# Nanobody substitutions against a Sulfurospirillum DUF309 protein

The starting design was a 116-residue nanobody set against a mostly helical face of a DUF309 domain-containing protein from Sulfurospirillum. No binding was measured; every structure and outcome here is a prediction.

Target sequence: MKKNIEEFSTLLVKDEFVEAHEVLEDLWREWKNTPIKRDESFILKGLINGATALALDKLKREEASKQVWATFLKYEPLIETITSQYTPLYKKAQKLLHVKVANTKIKS

Starting nanobody: EVQLVESGGGLVQAGGSLRLSCAASGSIAGFEIVGWYRQAPGKQRVVVASILNDGSTKYSNSVKGRFTISRDNAKNTVYLQMNSLKPEDTAVYYCWLFSSREGAYWGQGTQVTVSS

Computed backbone of the complex, before any changes:
Amino acid sequence: MKKNIEEFSTLLVKDEFVEAHEVLEDLWREWKNTPIKRDESFILKGLINGATALALDKLKREEASKQVWATFLKYEPLIETITSQYTPLYKKAQKLLHVKVANTKIKS
Amino acid sequence: EVQLVESGGGLVQAGGSLRLSCAASGSIAGFEIVGWYRQAPGKQRVVVASILNDGSTKYSNSVKGRFTISRDNAKNTVYLQMNSLKPEDTAVYYCWLFSSREGAYWGQGTQVTVSS
Repeated sequence: MKKNIEEFSTLLVKDEFVEAHEVLEDLWREWKNTPIKRDESFILKGLINGATALALDKLKREEASKQVWATFLKYEPLIETITSQYTPLYKKAQKLLHVKVANTKIKS
Repeated sequence: EVQLVESGGGLVQAGGSLRLSCAASGSIAGFEIVGWYRQAPGKQRVVVASILNDGSTKYSNSVKGRFTISRDNAKNTVYLQMNSLKPEDTAVYYCWLFSSREGAYWGQGTQVTVSS
């Protein structure tokens, strides 16, 4: 669990956004079906969509990229409101997504 | 589908009080997390306060003791009582609701300006 979330940020630093999406996808599927992890799974859903938005931007899929980024923004507040042992890792990933998006057409 | 409208913002002198309201177009009883967030000029949106279904609350360190979040499920309204306001509280304030079944919703925001 911890290693997948750490690897997500490592992949973001390298601009490997498709790989970043994939590294969290299995964890997200597990957590969404685990009652005590279900709310926290939406943090992963947000992060995955953030990485996908950056991947779509590199592919010049501007409208799809913006729609997927909006999904990250929708669930982003959970990082500060859900108590989790992974909160520091979520905050690191959140900051990286915002740094990367600043250099794209996704920002209006 | 839930629409959220904030109200109660405005201009106030330091030391003053404001009460923000967030009126929902539908029931809020099913939302597990309800919160207020704020965005100061040039900054990212940050949490101010949240309240869970069980009534437990959390506050950012900058507002503890001064702000109180509450929810009235019967009126489908969320409140933020802001006392002892400071210039650094100047921001656009947003309400936000989350449910694993309904998803999440942002309000449009209300401006709060605190003059010295």

Numbering is sequential along each chain, not by an antibody scheme. The binder's CDR3 lay across the target's Asp39, Phe42, Lys74, Tyr75, Pro77 and Leu78. CDR2 reached target Thr81 and Thr83, while the framework met Leu73, Pro77, Glu80 and His98. Each round altered the template, meaning the best design so far, and was judged against it.

## Round 1: Phe98 to Trp

The binder's Phe98, in CDR3, rested against target Asp39, Phe42, Tyr75 and Leu78. With Trp there, the modelled complex seemed far more loosely bound. No reliable pose emerged, perhaps because the larger ring fitted poorly, and the template stood.

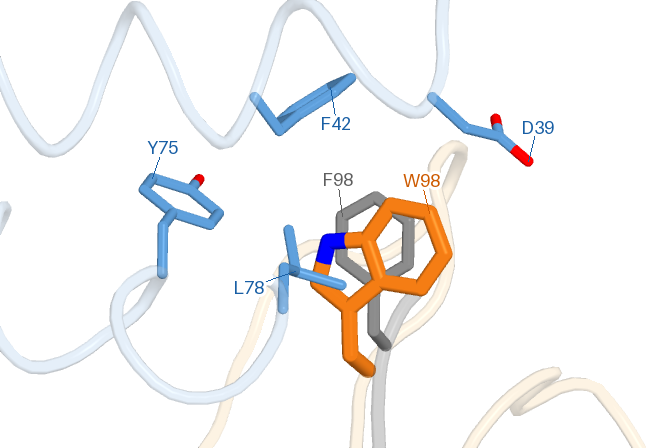
Phe98 to Trp by target Asp39, Phe42, Tyr75 and Leu78, with the old side chain gray, the new one orange and target residues blue. In every panel, a dashed line is a polar contact in that particular model; the description keeps to bonds found in a majority of the models.

## Round 2: Lys58 to Asn

Lys58 in CDR2 hydrogen-bonded to the target's Thr83 and the backbone of Thr81. For this binder, Asn was predicted to hinder binding. It made no lasting target contact, probably being too short to span the gap, so Lys stayed.

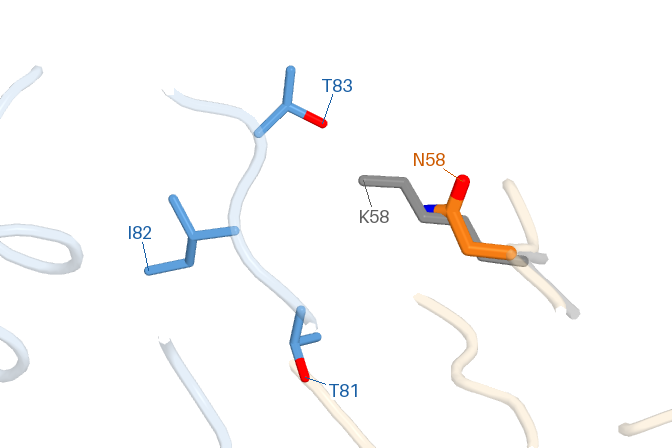
Lys58 to Asn near target Thr81, Ile82 and Thr83.

## Round 3: Glu32 to Gln, Ser100 to Thr, Gly103 to Leu

Glu32 in CDR1 sat near the like charge of target Asp39. In CDR3, Ser100 leaned on target Phe42 and Gly103 grazed Tyr75. Relative to the template, the three substitutions made the predicted interaction much weaker. The variant could not be placed with confidence and was dropped, with no single culprit identifiable.

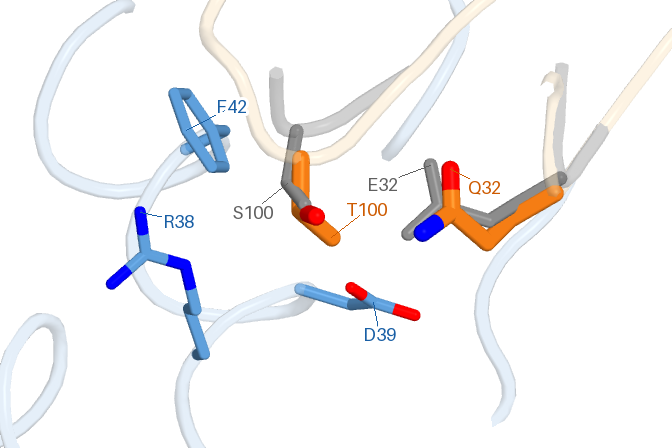
Ser100 to Thr and Glu32 to Gln with target Arg38, Asp39 and Phe42.

## Round 4: Trp96 to Ser, Phe98 to Tyr, Ala104 to Lys

In CDR3, Trp96 hydrogen-bonded to the backbone of target Lys74 and covered Pro77 and Leu78. Phe98 filled the neighboring patch, and Ala104 touched target Lys74 and Tyr75. The variant's computed interaction lost much of the template's strength. It had no dependable pose and was discarded. Lost nonpolar surface, an added hydroxyl or a positive charge beside target Lys74 could each have contributed.

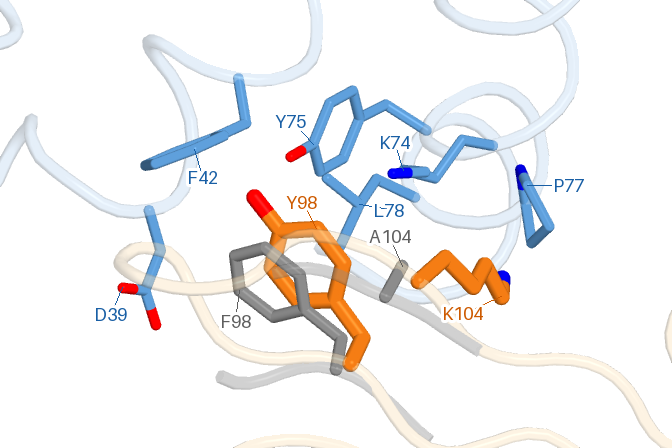
Phe98 to Tyr and Ala104 to Lys, laid onto the earlier pose near target Phe42, Lys74, Tyr75 and Leu78.

## Round 5: Glu32 to Asn

The binder's Glu32 still faced target Asp39, acid against acid. Put simply, Asn was expected to make this binder stick more tightly. Its neutral amide hydrogen-bonded to Asp39, apparently replacing a repulsion with an attraction. This variant became the template.

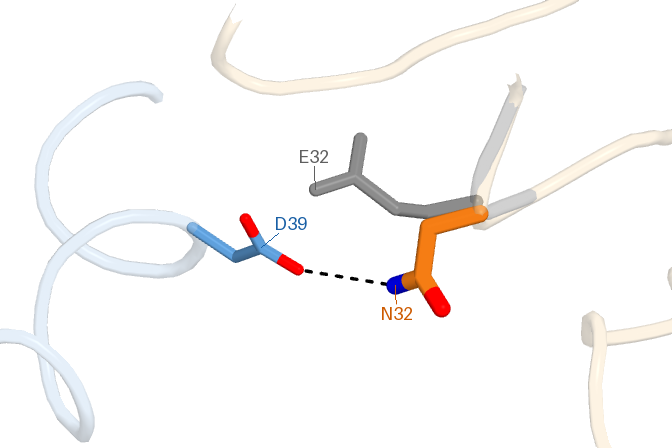
Glu32 to Asn beside target Asp39.

## Round 6: Phe98 to Trp

On the new template, Phe98 again contacted target Asp39, Phe42, Tyr75 and Leu78. The predicted consequence of Trp was greatly weakened binding. This time the ring was placed against the same neighbors, but the binder's Asn32 lost its bond to Asp39. The extra bulk may have shifted the surrounding fit, and Phe was retained.

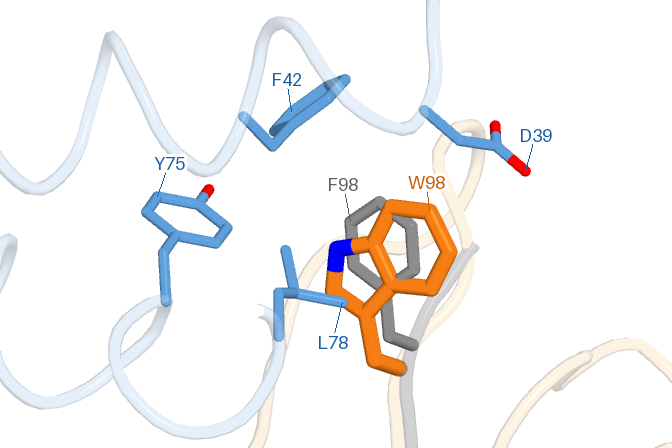
Phe98 to Trp among target Asp39, Phe42, Tyr75 and Leu78.

## Round 7: Asn32 to Ile, Asn53 to Ser, Ala104 to Val

Asn32 bonded to target Asp39, Asn53 in CDR2 had no stable partner, and Ala104 lay against target Lys74 and Tyr75. With these substitutions, the modelled complex seemed much more loosely bound. Its pose was uncertain, and the template was kept. Ile cannot supply the amide's hydrogen bond and Val may have crowded its site, but neither was tested alone.

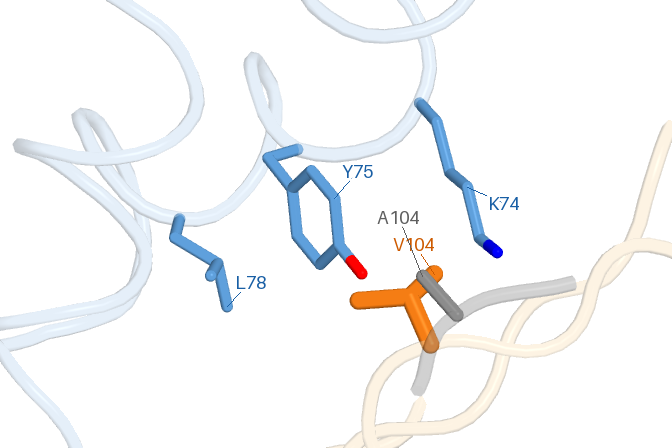
Ala104 to Val near target Lys74, Tyr75 and Leu78.

## Round 8: Ser100 to Gln

Ser100 sat against target Arg38 and Phe42. Gln was predicted to hinder binding. It kept both contacts and added packing and a hydrogen bond with Asp39, so the contacts did not explain the loss. Ser remained.

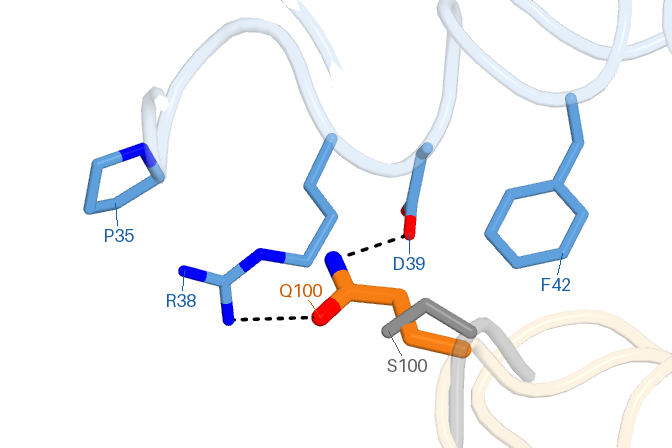
Ser100 to Gln with target Pro35, Arg38, Asp39 and Phe42.

## Round 9: Asn32 to Tyr, Ser100 to Asn, Ala104 to Trp

These binder positions met target Asp39, the Arg38 and Phe42 pair, and the Lys74 and Tyr75 pair, respectively. Relative to the template, the substitutions made the computed interaction far weaker. No credible pose was found, and none was carried forward. All three added bulk, so crowding was a plausible cause.

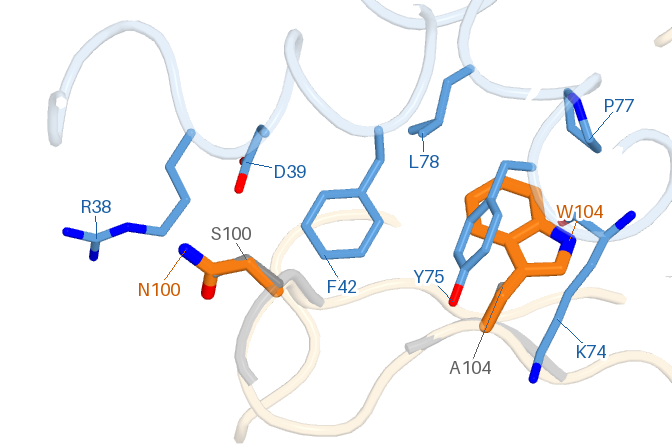
Ala104 to Trp and Ser100 to Asn, laid onto the earlier pose near target Arg38, Phe42, Lys74 and Tyr75.

## Round 10: Gly103 to Asp

Gly103 only brushed target Tyr75. The Asp variant's predicted interaction gained strength over the template, which it replaced. Asp103 formed a salt bridge with target Lys74 and both hydrogen-bonded to and packed against Tyr75, the likely source of the gain.

Other contacts moved too. The binder's Arg45 engaged target Leu73 and formed a salt bridge with Glu76, while binder Tyr37, Ala104 and Trp106 let go of Pro77, Tyr75 and the Leu73 backbone, respectively.

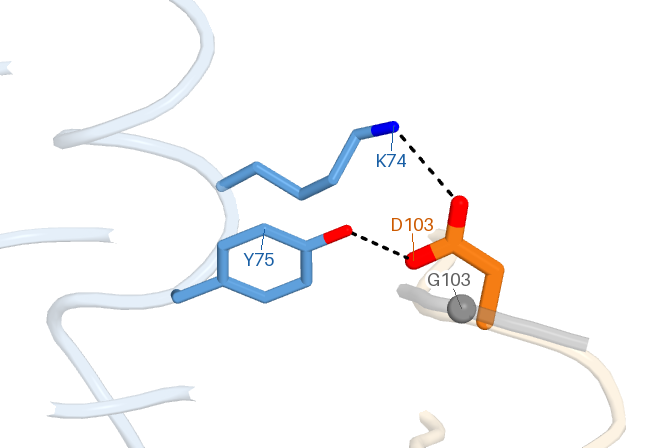
Gly103 to Asp beside target Lys74 and Tyr75.

## Round 11: Phe98 to Asn

Phe98 still occupied the patch formed by target Asp39, Phe42, Tyr75 and Leu78. Asn was expected to make the binder stick far less tightly. The model found no convincing pose, probably because a small polar amide could not replace the ring against mostly nonpolar neighbors. Phe stayed.

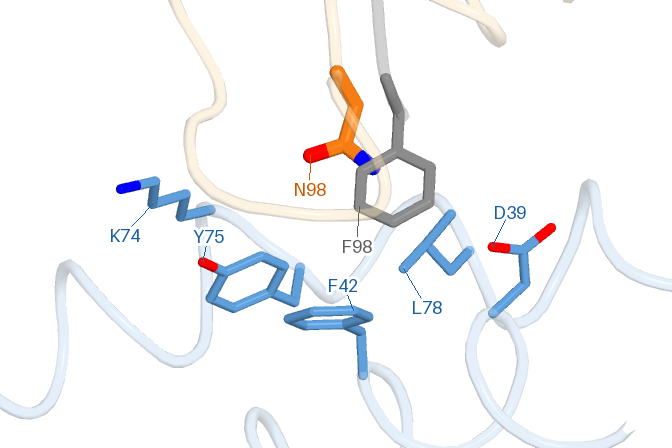
Phe98 to Asn with target Asp39, Phe42, Lys74, Tyr75 and Leu78.

## Round 12: Ile33 to Met, Val34 to Ile, Ser50 to Ala

In CDR1, Ile33 touched target Ile82 and Val34 had no consistent target contact. Ser50 in CDR2 rested on target Thr81. The predicted consequence was strengthened binding, and all three substitutions entered the template.

Met33 reached target Asp39, Leu78, Thr81 and Ile82, while Ile34 stayed off the target and Ala50 only skimmed Thr81. The binder's Tyr37 regained Pro77, Leu52 met Thr81, and Lys58 formed a salt bridge with Glu80. Binder Asn32 lost its bond to Asp39, and Arg45 left Leu73. The flexible Met's wider reach may have helped, but its share was not isolated.

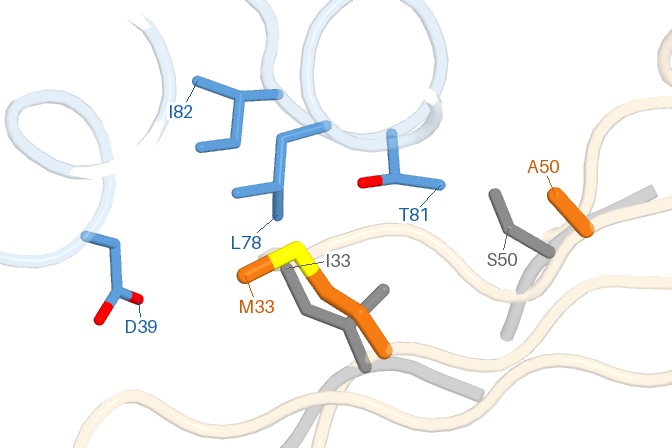
Ile33 to Met and Ser50 to Ala with target Asp39, Leu78, Thr81 and Ile82.

## Round 13: Asn53 to Trp, Trp96 to Leu, Ser100 to Gly

Asn53 now made a backbone-to-backbone hydrogen bond with target Thr81. Trp96 held target Lys74, Pro77 and Leu78, and Ser100 touched Arg38 and Phe42 and bonded to Asp39. With these substitutions, the modelled complex seemed about as tightly bound, so the template stood.

Trp53 and Leu96 only grazed target Thr83 and Leu78, respectively, and Gly100 bonded to Asp39 through its backbone. The binder's Met33 lost most of its packing. New hydrogen bonds from binder Asn32, Tyr37 and the Val47 backbone to target Asp39, Thr81 and Glu80 may have compensated.

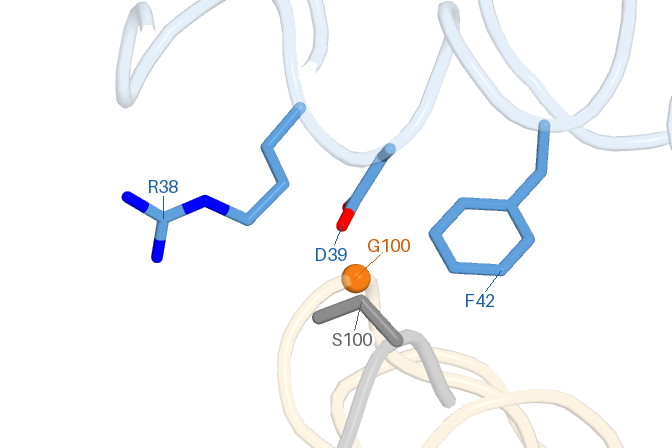
Ser100 to Gly near target Arg38, Asp39 and Phe42.

## Round 14: Asn53 to Met

The template's Asn53 bonded to target Thr81, backbone to backbone. For this binder, Met was predicted to hinder binding and was not kept. It lost that bond and only brushed target Asp39. The loop may have shifted, here without the apparent compensation of round 13.

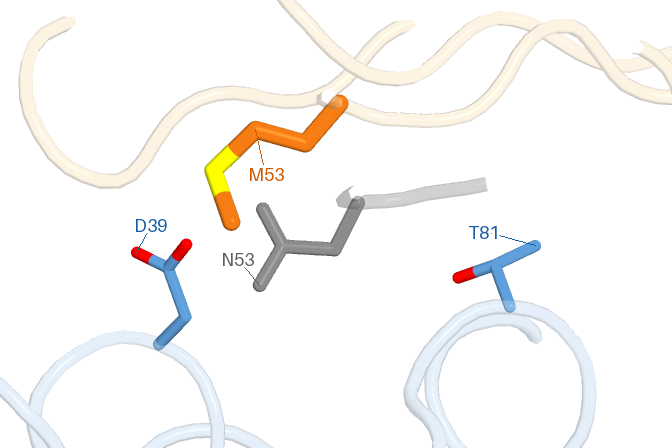
Asn53 to Met near target Asp39 and Thr81.

## Round 15: Leu52 to Arg

Leu52 in CDR2 lay against target Thr81. Arg made the computed interaction neither clearly stronger nor weaker, and Leu stayed. Arg kept the contact, presumably through its aliphatic stem. Binder Asn53 and Asp54 gained hydrogen bonds to target Thr83 while Lys58 lost one to the Glu80 backbone, a seemingly even trade.

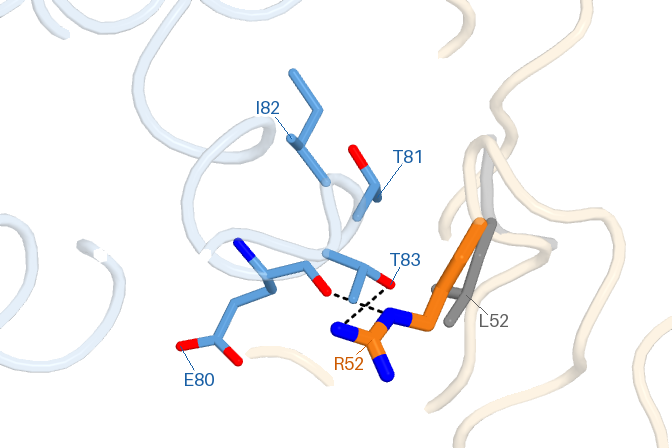
Leu52 to Arg with target Glu80, Thr81, Ile82 and Thr83.

## Round 16: Phe98 to Ile

Phe98 was seated against target Phe42, Tyr75 and Leu78. The Ile variant's predicted interaction lost a great deal of strength against the template. It yielded no trustworthy pose and was dropped. Together with Trp and Asn, this suggested that the patch needed the size and flat shape of a phenyl ring, beyond mere hydrophobicity.

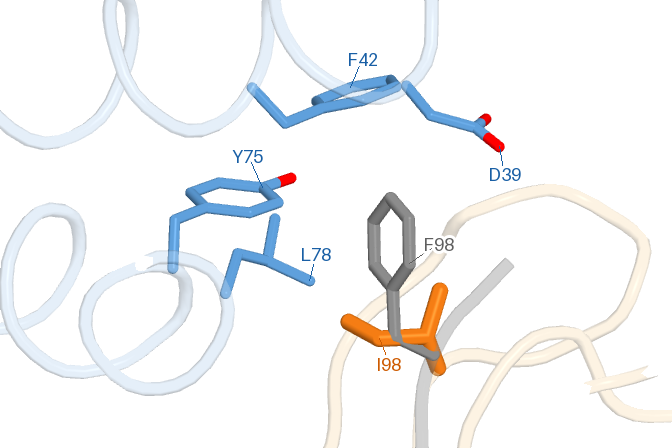
Phe98 to Ile among target Asp39, Phe42, Tyr75 and Leu78.

## Round 17: Met33 to Gln, Trp96 to Tyr, Ala104 to Lys

Met33 spanned target Asp39, Leu78, Thr81 and Ile82; Trp96 held Lys74, Pro77 and Leu78; and Ala104 touched Lys74 and Tyr75. The substitutions were expected to make the binder stick much less tightly. The pose was unresolved, and the template remained. A polar Gln against nonpolar residues or a Lys beside target Lys74 might have been responsible, though the effects could not be separated.

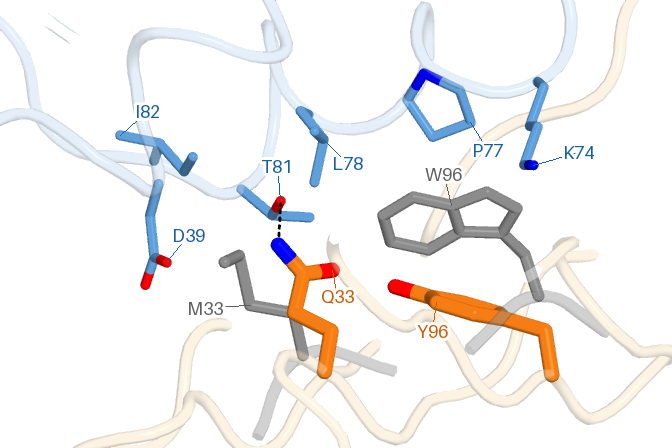
Met33 to Gln and Trp96 to Tyr with target Lys74, Pro77, Leu78, Thr81 and Ile82.

## Round 18: Asp103 to Ser

Asp103 paired with target Lys74 and both bonded to and packed against Tyr75. The predicted consequence of Ser was weakened binding. It kept the hydrogen bond but lost the salt bridge and packing. As in the comparison with Gly, the negative charge appeared to matter, and Asp was retained.

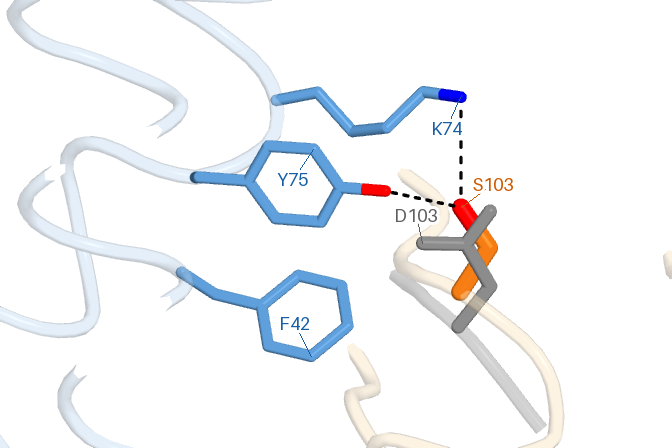
Asp103 to Ser near target Phe42, Lys74 and Tyr75.

## Round 19: Ile51 to Phe

Ile51 in CDR2 made only glancing contact with target Thr81. With Phe, the modelled complex seemed about as tightly bound, and Ile stayed. Phe was equally peripheral, which probably explained the tolerance. Binder Asn32 and Phe98 regained target Asp39 and Asn53 bonded to the Thr83 backbone, while Lys58 lost its bond to the Glu80 backbone.

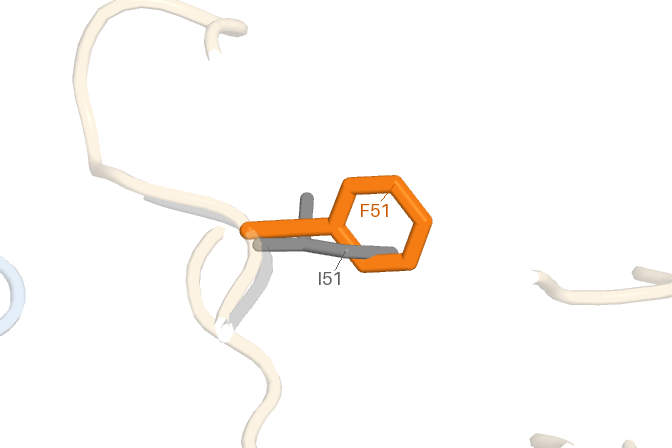
Close-up of Ile51 to Phe, with no target residue near enough to be drawn.

## The final design

The best design was the template from round 12, carrying Glu32 to Asn, Ile33 to Met, Val34 to Ile, Ser50 to Ala and Gly103 to Asp. It was predicted to bind far better than the start, with a confidently modelled interface.

Final nanobody: EVQLVESGGGLVQAGGSLRLSCAASGSIAGFNMIGWYRQAPGKQRVVVAAILNDGSTKYSNSVKGRFTISRDNAKNTVYLQMNSLKPEDTAVYYCWLFSSREDAYWGQGTQVTVSS

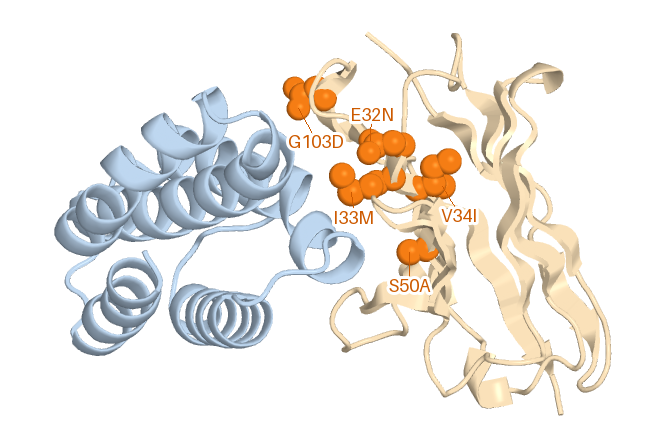
The whole final complex, with the target pale blue, the binder pale orange and side chains that differ from the start as orange spheres.

## What this target wants

The predictions favored Phe at binder position 98, against target Phe42, Tyr75 and Leu78; larger, polar and branched replacements all fared far worse. Around it, they favored Asp103 paired with target Lys74, a long Lys58 reaching Glu80 or Thr81, and neutral Asn32 over an acid near Asp39, although that hydrogen bond did not persist. Met33 across target Leu78 and Ile82 was favored as part of a combination.

Binder Trp96, Tyr37 and Trp106 covered target Pro77, though Leu96 was tolerated alongside other changes. Asn53 was preferred to Met, while positions 51 and 52 each accepted a quite different side chain.

The predictions argued against enlarging Ser100 or Ala104: every variant that did so fared worse, though only Gln100 was tested alone. That case, like Trp98, also showed that keeping or adding contacts did not ensure stronger predicted binding.